Minibinder variants against a MIP18 family-like protein

The target was a MIP18 family-like domain-containing protein from Pseudomonadota, and the sequence used may cover only one domain. Its binding site spanned several helices, neighbouring loops and the C-terminal tail.

Target sequence: MRDTAGIRAMLNQVVDPCSIATGLPISLIDMGMVTKMTLNDDGAAYLELRLTSPVCWQAANIIAQVEQVVARVPGVSKVICTVDPAAEWTPDMMAAGPRAELRRLRPMGALS

Starting binder, 80 residues: GKSKRERLGNGARQIFMLLLERGFPDIAEKLTDAFLRLAEEYEDDEELEKAVADAIREILKGRASEEQIEQYIRWFKGEN

The two are predicted to dock like this:
């Protein structure tokens, strides 16, 4: 198993499309959507994602962009990116900074 | 650019995520289920948009002020 820091750096540039709707672009890393990241000695990179909701119709687009950016990482010869449909995303998986900023930009008000 | 249906899906997912983040998973689940059913029922994007807005109003009635509900609908539509 080889170091994945280069892969993480590139994934931190991939924005979750649903975060764009909030006015705050948040990367897949900061959203907590990346559940597996490995780089084998033969250069094969394996990535697993969890989606933030079942209404994520853009899964194929996200997978394609992940594969495209990770393929540019030196030492990566092959990229396999999948979505784990059983993995549950919860808001505490977001990076704290982006989560606090989202609360500030989208005040939901009082609900009962 | 993205299709209107994709934009509506992103807007709906935004509202679901915000409800989950604020600790209202029961409301988020109801809206998610309603959106999925309505998306199967309405092939026309303008009709889907209206139906989802109506579902937001119905589900949040009595849980938020009318002003707040209309704000959530504006966010769903990609407006401020």
């Amino acid at each position: 198993m080889r170091d994945t820091a280069g892969i993480r750096a590139m994934l931190n540039q991939v924005v979750d499309p649903c975060s764009i709707a909030t006015g705050l672009p948040i990367s897949l890393i900061d959203m907590g959507m990346v559940t597996k990241m490995t780089l084998n000695d033969d250069g094969a990179a394996y990535l697993e994602l969890r989606l933030t909701s079942p209404v994520c119709w853009q899964a194929a687009n996200i997978i394609a962009q992940v594969e495209q950016v990770v393929a540019r990482v030196p030492g990566v010869s092959k990229v396999i990116c999948t979505v784990d449909p059983a993995a549950e995303w919860t808001p505490d998986m977001m990076a704290a900074g982006p989560r606090a900023e989202l609360r500030r930009l989208r005040p939901m008000g009082a609900l009962s | 650019g993205k299709s209107k249906r994709e934009r509506l899906g992103n807007g709906a997912r935004q509202i679901f995520m915000l409800l989950l983040e604020r600790g209202f998973p029961d409301i988020a689940e109801k809206l998610t289920d309603a959106f999925l059913r309505l998306a199967e029922e309405y092939e026309d994007d303008e009709e889907l948009e209206k139906a989802v807005a109506d579902a937001i109003r119905e589900i949040l009635k009595g849980r938020a002020s009318e002003e707040q509900i209309e704000q959530y609908i504006r966010w769903f539509k990609g407006e401020n």

The target offered a largely nonpolar loop at P54, V55 and W57, a helical patch around C18, basic residues at R99, R103 and R106, and a tail carrying M108 and L111. Binder helix 1 ran across the site, helix 2 met the nonpolar loop, and helix 4 lay against the tail. All structures, and all judgements of whether a replacement changed binding, were computed rather than measured. Each design was compared with the baseline, the best design up to that point.

E21D, in binder helix 1, scored above the starting design and became the baseline. The shorter aspartate kept the salt bridges to target R99 and R103 and the contact with P91, and added a backbone hydrogen bond to R103. Binder M17 also reached target L102, so a shorter acid may have let the helix settle closer.

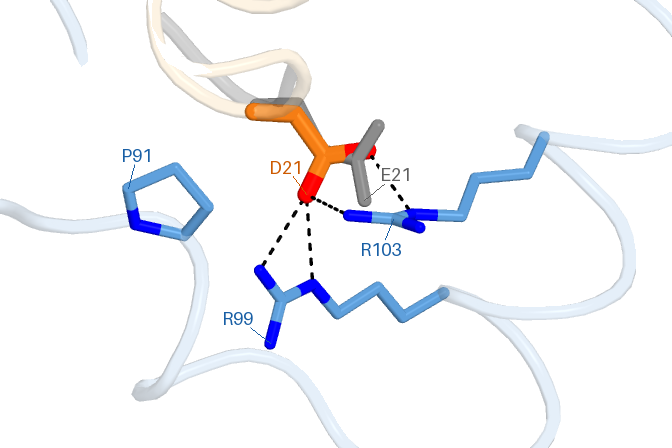
E21D beside target P91, R99 and R103, with the old side chain gray, the new one orange and target residues blue. Throughout, dashed lines are the polar contacts of just the one model drawn; the text goes by what most predictions agree on, which may be fewer bonds.

N10A, in helix 1, left predicted affinity about the same and was not kept. Asparagine had rested against target P17 and Q58, whereas alanine touched C18, apparently an even exchange.

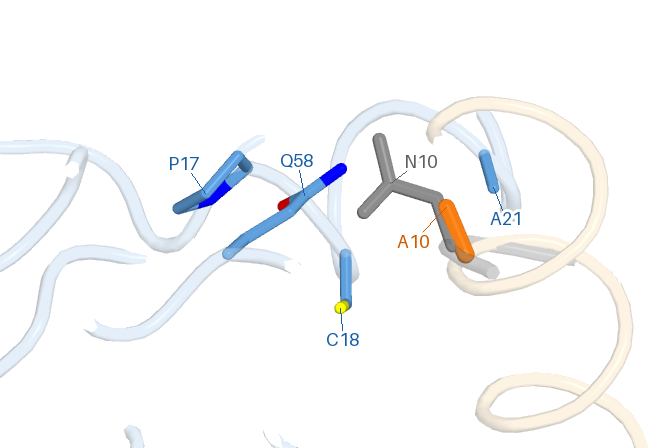
N10A with target P17, C18, A21 and Q58.

Q14Y, in helix 1, was predicted to bind more weakly. Glutamine had lain against target A21 and T22 and hydrogen-bonded to R106. The design could not be placed reliably, but a rigid aromatic ring plausibly fitted poorly where a slim amide had been.

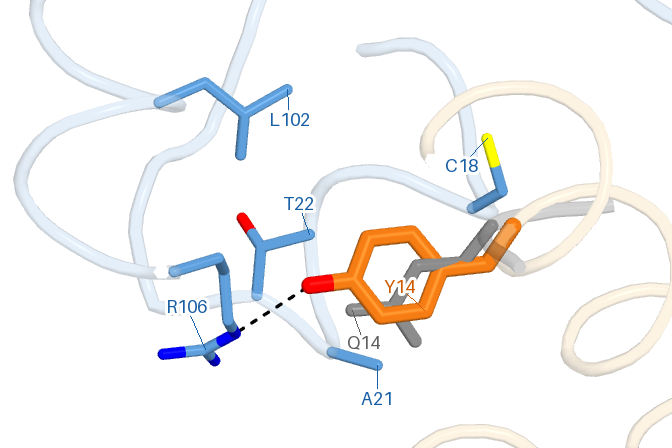
Q14Y near target A21, T22 and R106.

R5H/A64G scored far below the baseline. In helix 1, R5 had leaned on target W57, while loop residue A64 only grazed target A110 and L111. No dependable binding pose emerged. Histidine's shorter reach or glycine's flexibility could have been responsible.

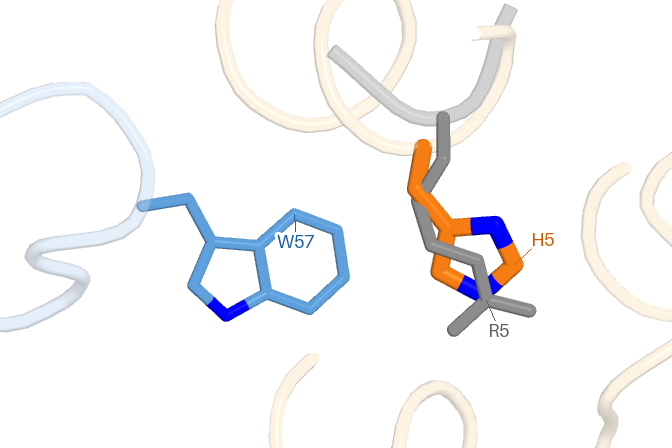
R5H beside target W57, with the variant laid onto the earlier design's pose.

With F24W, in the loop after helix 1, predicted affinity was much lower. Phenylalanine had made a nonpolar contact with target L111. The larger indole may not have fitted there, though the modelled complex was too uncertain to show this.

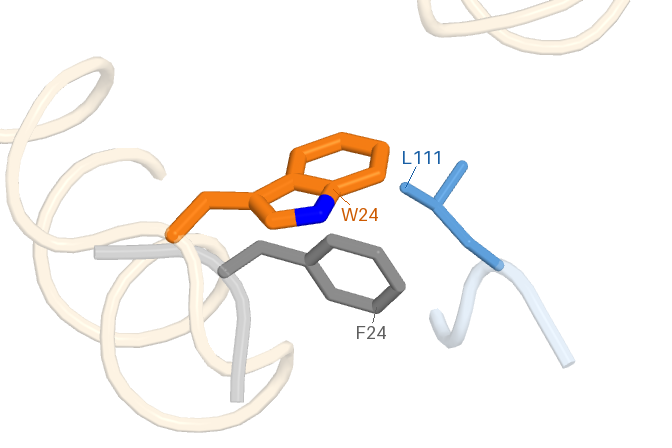
F24W next to target L111.

R13S/D21N, both in helix 1, was expected to hurt binding badly. R13 had formed a salt bridge with target D16, and D21 had paired with target R99 and R103. Both charges disappeared together and the binder's placement became uncertain, so neither replacement could be singled out.

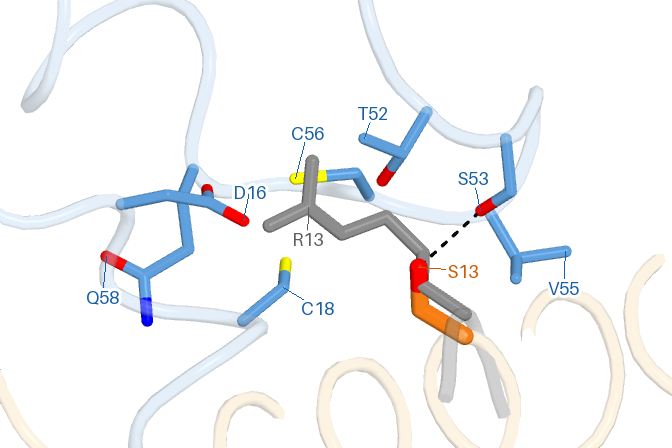
R13S among target D16, C18, S53, V55 and Q58.

L19R/F35V was predicted to bind far more weakly. L19 in helix 1 had touched target M108, and F35 in helix 2 had covered target V55 and W57. A charge beside methionine and a much smaller side chain against the nonpolar loop were both plausible costs, but there was no trustworthy pose to check.

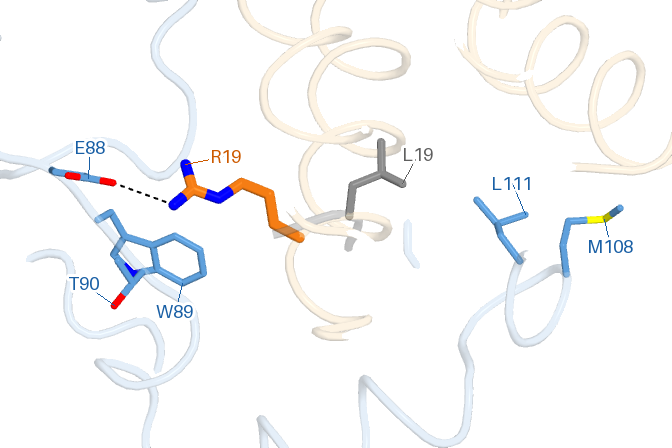
L19R with target W89, M108 and L111.

E6L/R13A, both in helix 1, had higher predicted affinity and became the baseline. Position 6 traded a hydrogen bond to target N61 for nonpolar contact with W57. Alanine at 13 gave up the salt bridge to target D16 but sat against C18, V55 and C56, and binder A12 also reached V55. A small side chain may have suited this patch well enough to offset the lost charge pair.

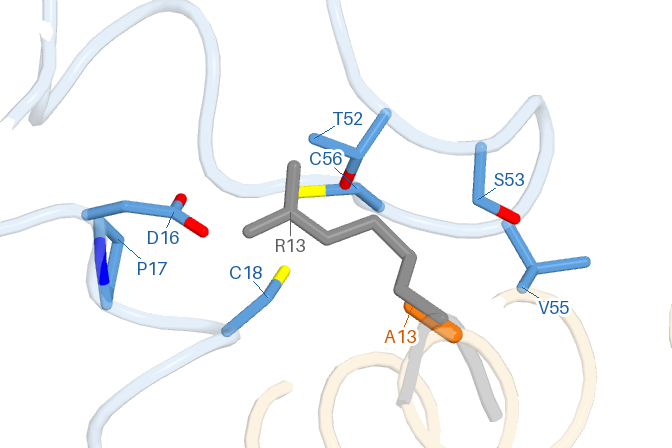
R13A among target D16, C18, V55 and C56.

G9M/R22L, both in helix 1, scored below the baseline. Methionine met target W57, which glycine had hardly reached, and leucine kept contact with target M108 while adding L111. However, binder R5, N10 and A12 lost their respective contacts with target W57, Q58 and V55. The new packing may have come at the price of displacing the start of the helix.

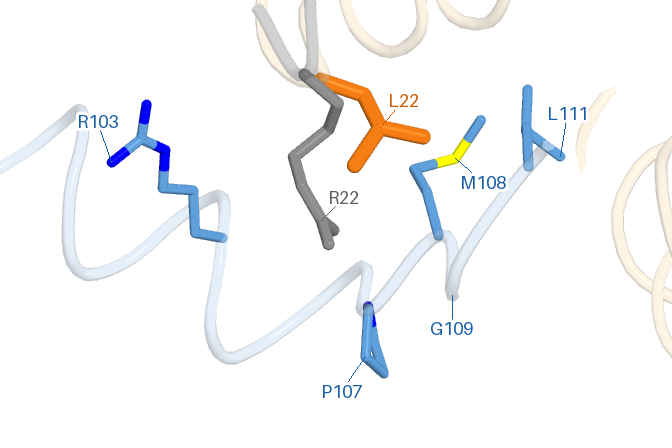
R22L near target R103, M108 and L111.

For L60I, in helix 3, predicted affinity was lower. Both isomers only brushed target L111, and small shifts elsewhere did not clearly explain the result. Isoleucine's branching near the backbone may have suited this position less well.

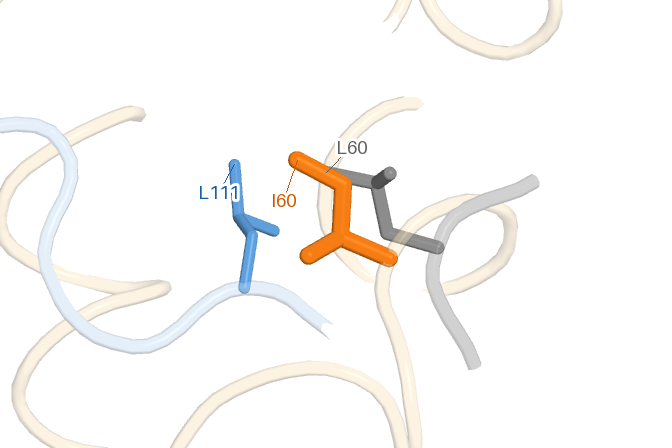
L60I beside target L111.

L20P/G62D scored far below the baseline. L20 in helix 1 had rested on target P91, and loop residue G62 had only slight contact with target S112. The design had no reliable pose. Proline lacks the backbone NH that helical hydrogen bonding needs, making it a likely cause, although aspartate could also have strained the loop.

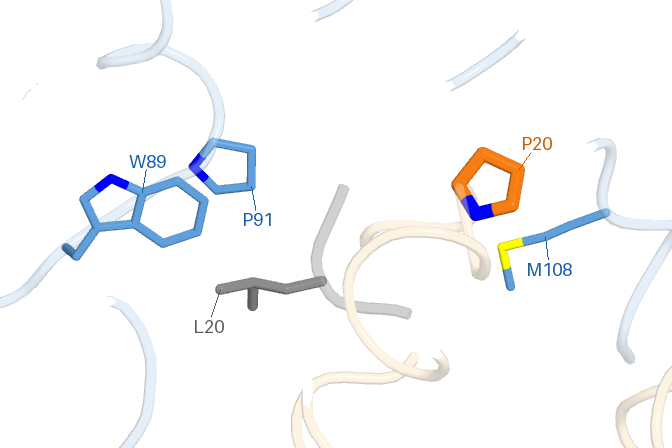
L20P near target W89, P91 and M108, with the variant laid onto the earlier design's pose.

L60F was predicted to bind more tightly and was carried forward. From helix 3, phenylalanine made real contact with target L111, and binder F24 gained contact with target S112, although A12 and A13 lost some packing. The ring probably bridged a gap that neither leucine nor isoleucine could fill.

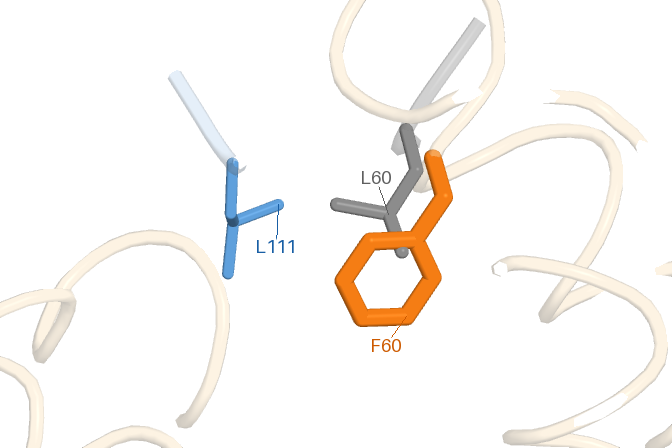
L60F beside target L111.

A13G/F60Y had much lower predicted affinity. Glycine largely lost alanine's contact with target C18. Tyrosine still met target L111, but binder R63 lost a hydrogen bond to the backbone of target S112. Glycine may have loosened helix 1, or the added hydroxyl may have disturbed the fit around the tail.

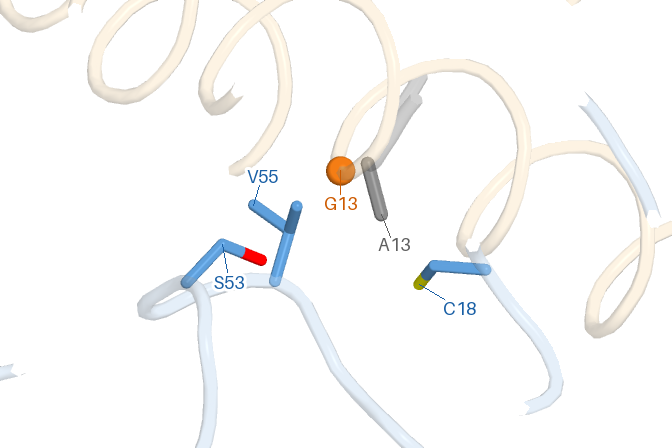
A13G with target C18, S53 and V55.

N10A/F16I, both in helix 1, was expected to help and became the baseline. Position 10 exchanged a hydrogen bond to target Q58 for contact with C18, while position 16 moved from target S53 and P54 to V55. Binder Q14 and G62 gained hydrogen bonds to target A21 and S112, respectively, though some packing was lost elsewhere. Since N10A alone had been neutral on an earlier baseline, isoleucine's aliphatic fit against V55 was the likelier source of the gain.

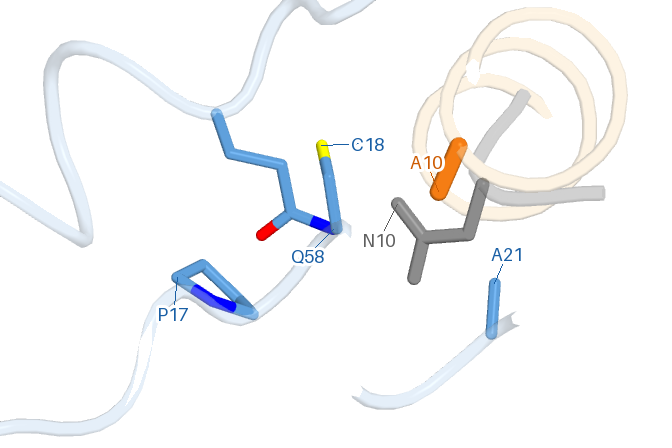
N10A, from the N10A/F16I design, with target P17, C18, A21 and Q58.

L19V/F35I scored above the baseline and replaced it. Valine drew back from target M108, while isoleucine kept phenylalanine's contacts with target V55 and W57. Binder L36 gained contact with target P54, and binder Q68 a hydrogen bond to the backbone of M108, while G62 lost its bond to the tail. Modest trimming that kept both positions nonpolar may have improved the overall fit in a way that L19R/F35V had not.

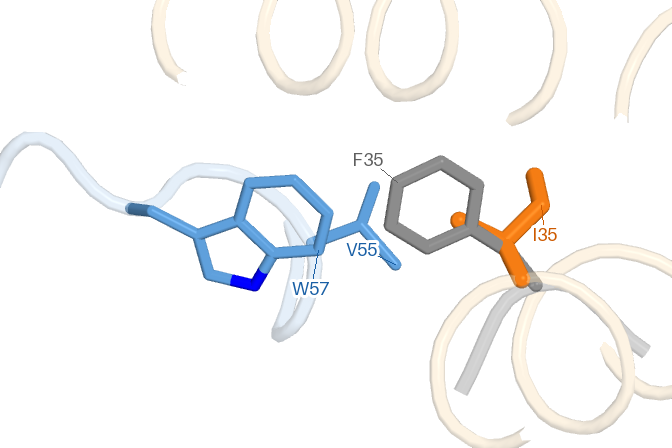
F35I against target V55 and W57.

R22Q, in helix 1, was expected to hurt binding. Arginine had sat close to the like charge of target R103, but it also touched M108 and hydrogen-bonded to the backbone of R106. Glutamine touched R106 and L111 without that bond, and binder Q14 and L18 lost their hold on R106. Arginine's interactions apparently outweighed any repulsion.

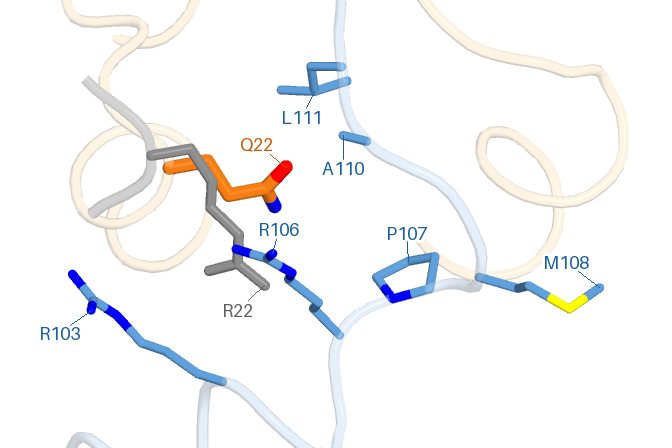
R22Q among target R103, R106, M108 and L111.

L6E, which restored the starting residue, scored level with the baseline, and leucine stayed. Glutamate kept contact with target Q58 but lost W57. This indifference suggested that R13A had supplied most of the gain from E6L/R13A, although the surrounding sequence had since changed.

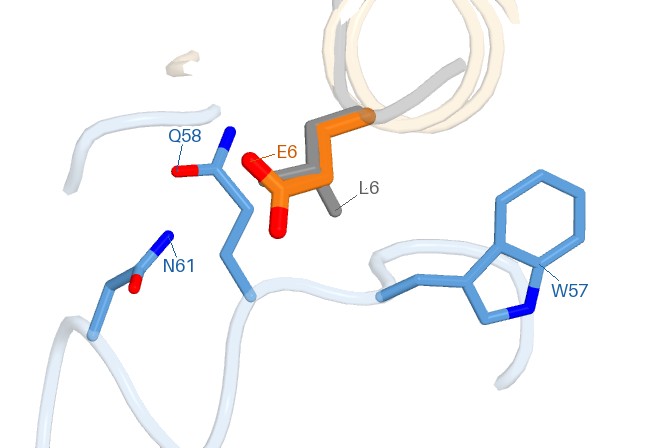
L6E near target W57, Q58 and N61.

R63Q, in the loop after helix 3, left predicted affinity essentially unchanged and was not kept. Glutamine lost arginine's side-chain contacts with target S112 but preserved the hydrogen bond between the two backbones, which suggested that the arginine side chain added little.

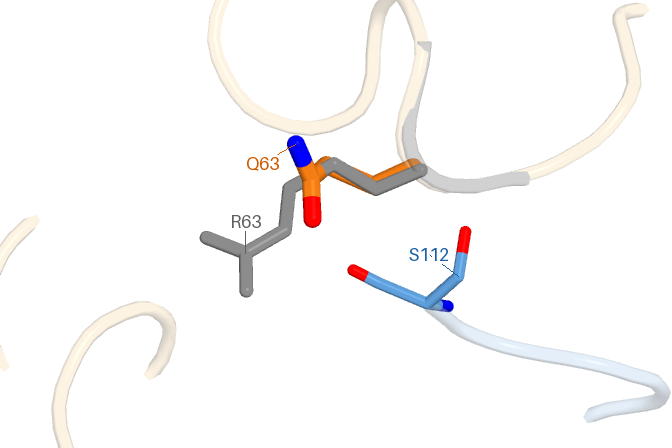
R63Q beside target S112.

The best design overall carried E6L/N10A/R13A/F16I/L19V/E21D/F35I/L60F. It scored far above the starting design, and its interface was modelled with confidence.

Final binder: GKSKRLRLGAGAAQIIMLVLDRGFPDIAEKLTDAILRLAEEYEDDEELEKAVADAIREIFKGRASEEQIEQYIRWFKGEN

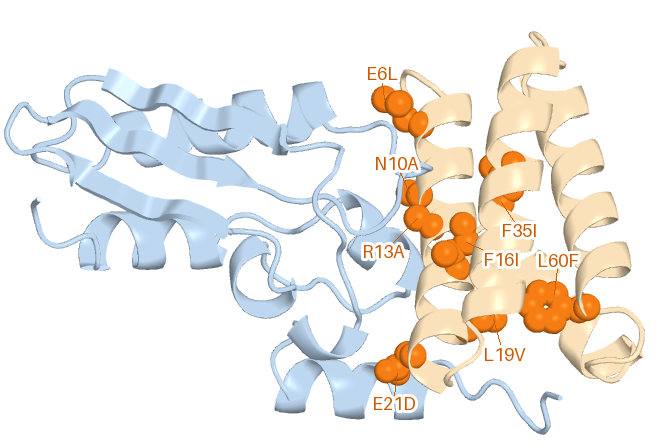
The final complex, with the target pale blue, the binder pale orange and side chains that differ from the start as orange spheres.

The predictions favored a binder whose helix 1 carried most of the interface, with polar side chains facing the target's arginines. Aspartate at binder position 21 paired with target R99 and R103, while glutamine at 14 and arginine at 22 hydrogen-bonded to target R106. Toward the target's V55–W57 loop, they favored alanine at 13 and isoleucines at 16 and 35, with valine at 19 nearer the tail, although each of these gains came in a paired replacement. Target L111 was best served by phenylalanines at binder positions 24 and 60. Positions 6, 10 and 63 tolerated the alternatives tried.

The predictions disfavored larger rings at binder positions 14 and 24, isoleucine at 60 and loss of arginine at 22. With less certainty, because the replacements came in pairs, they also argued against neutralizing position 21, charging 19, enlarging 9, shrinking 35 to valine, replacing R5, or introducing proline or glycine into helix 1.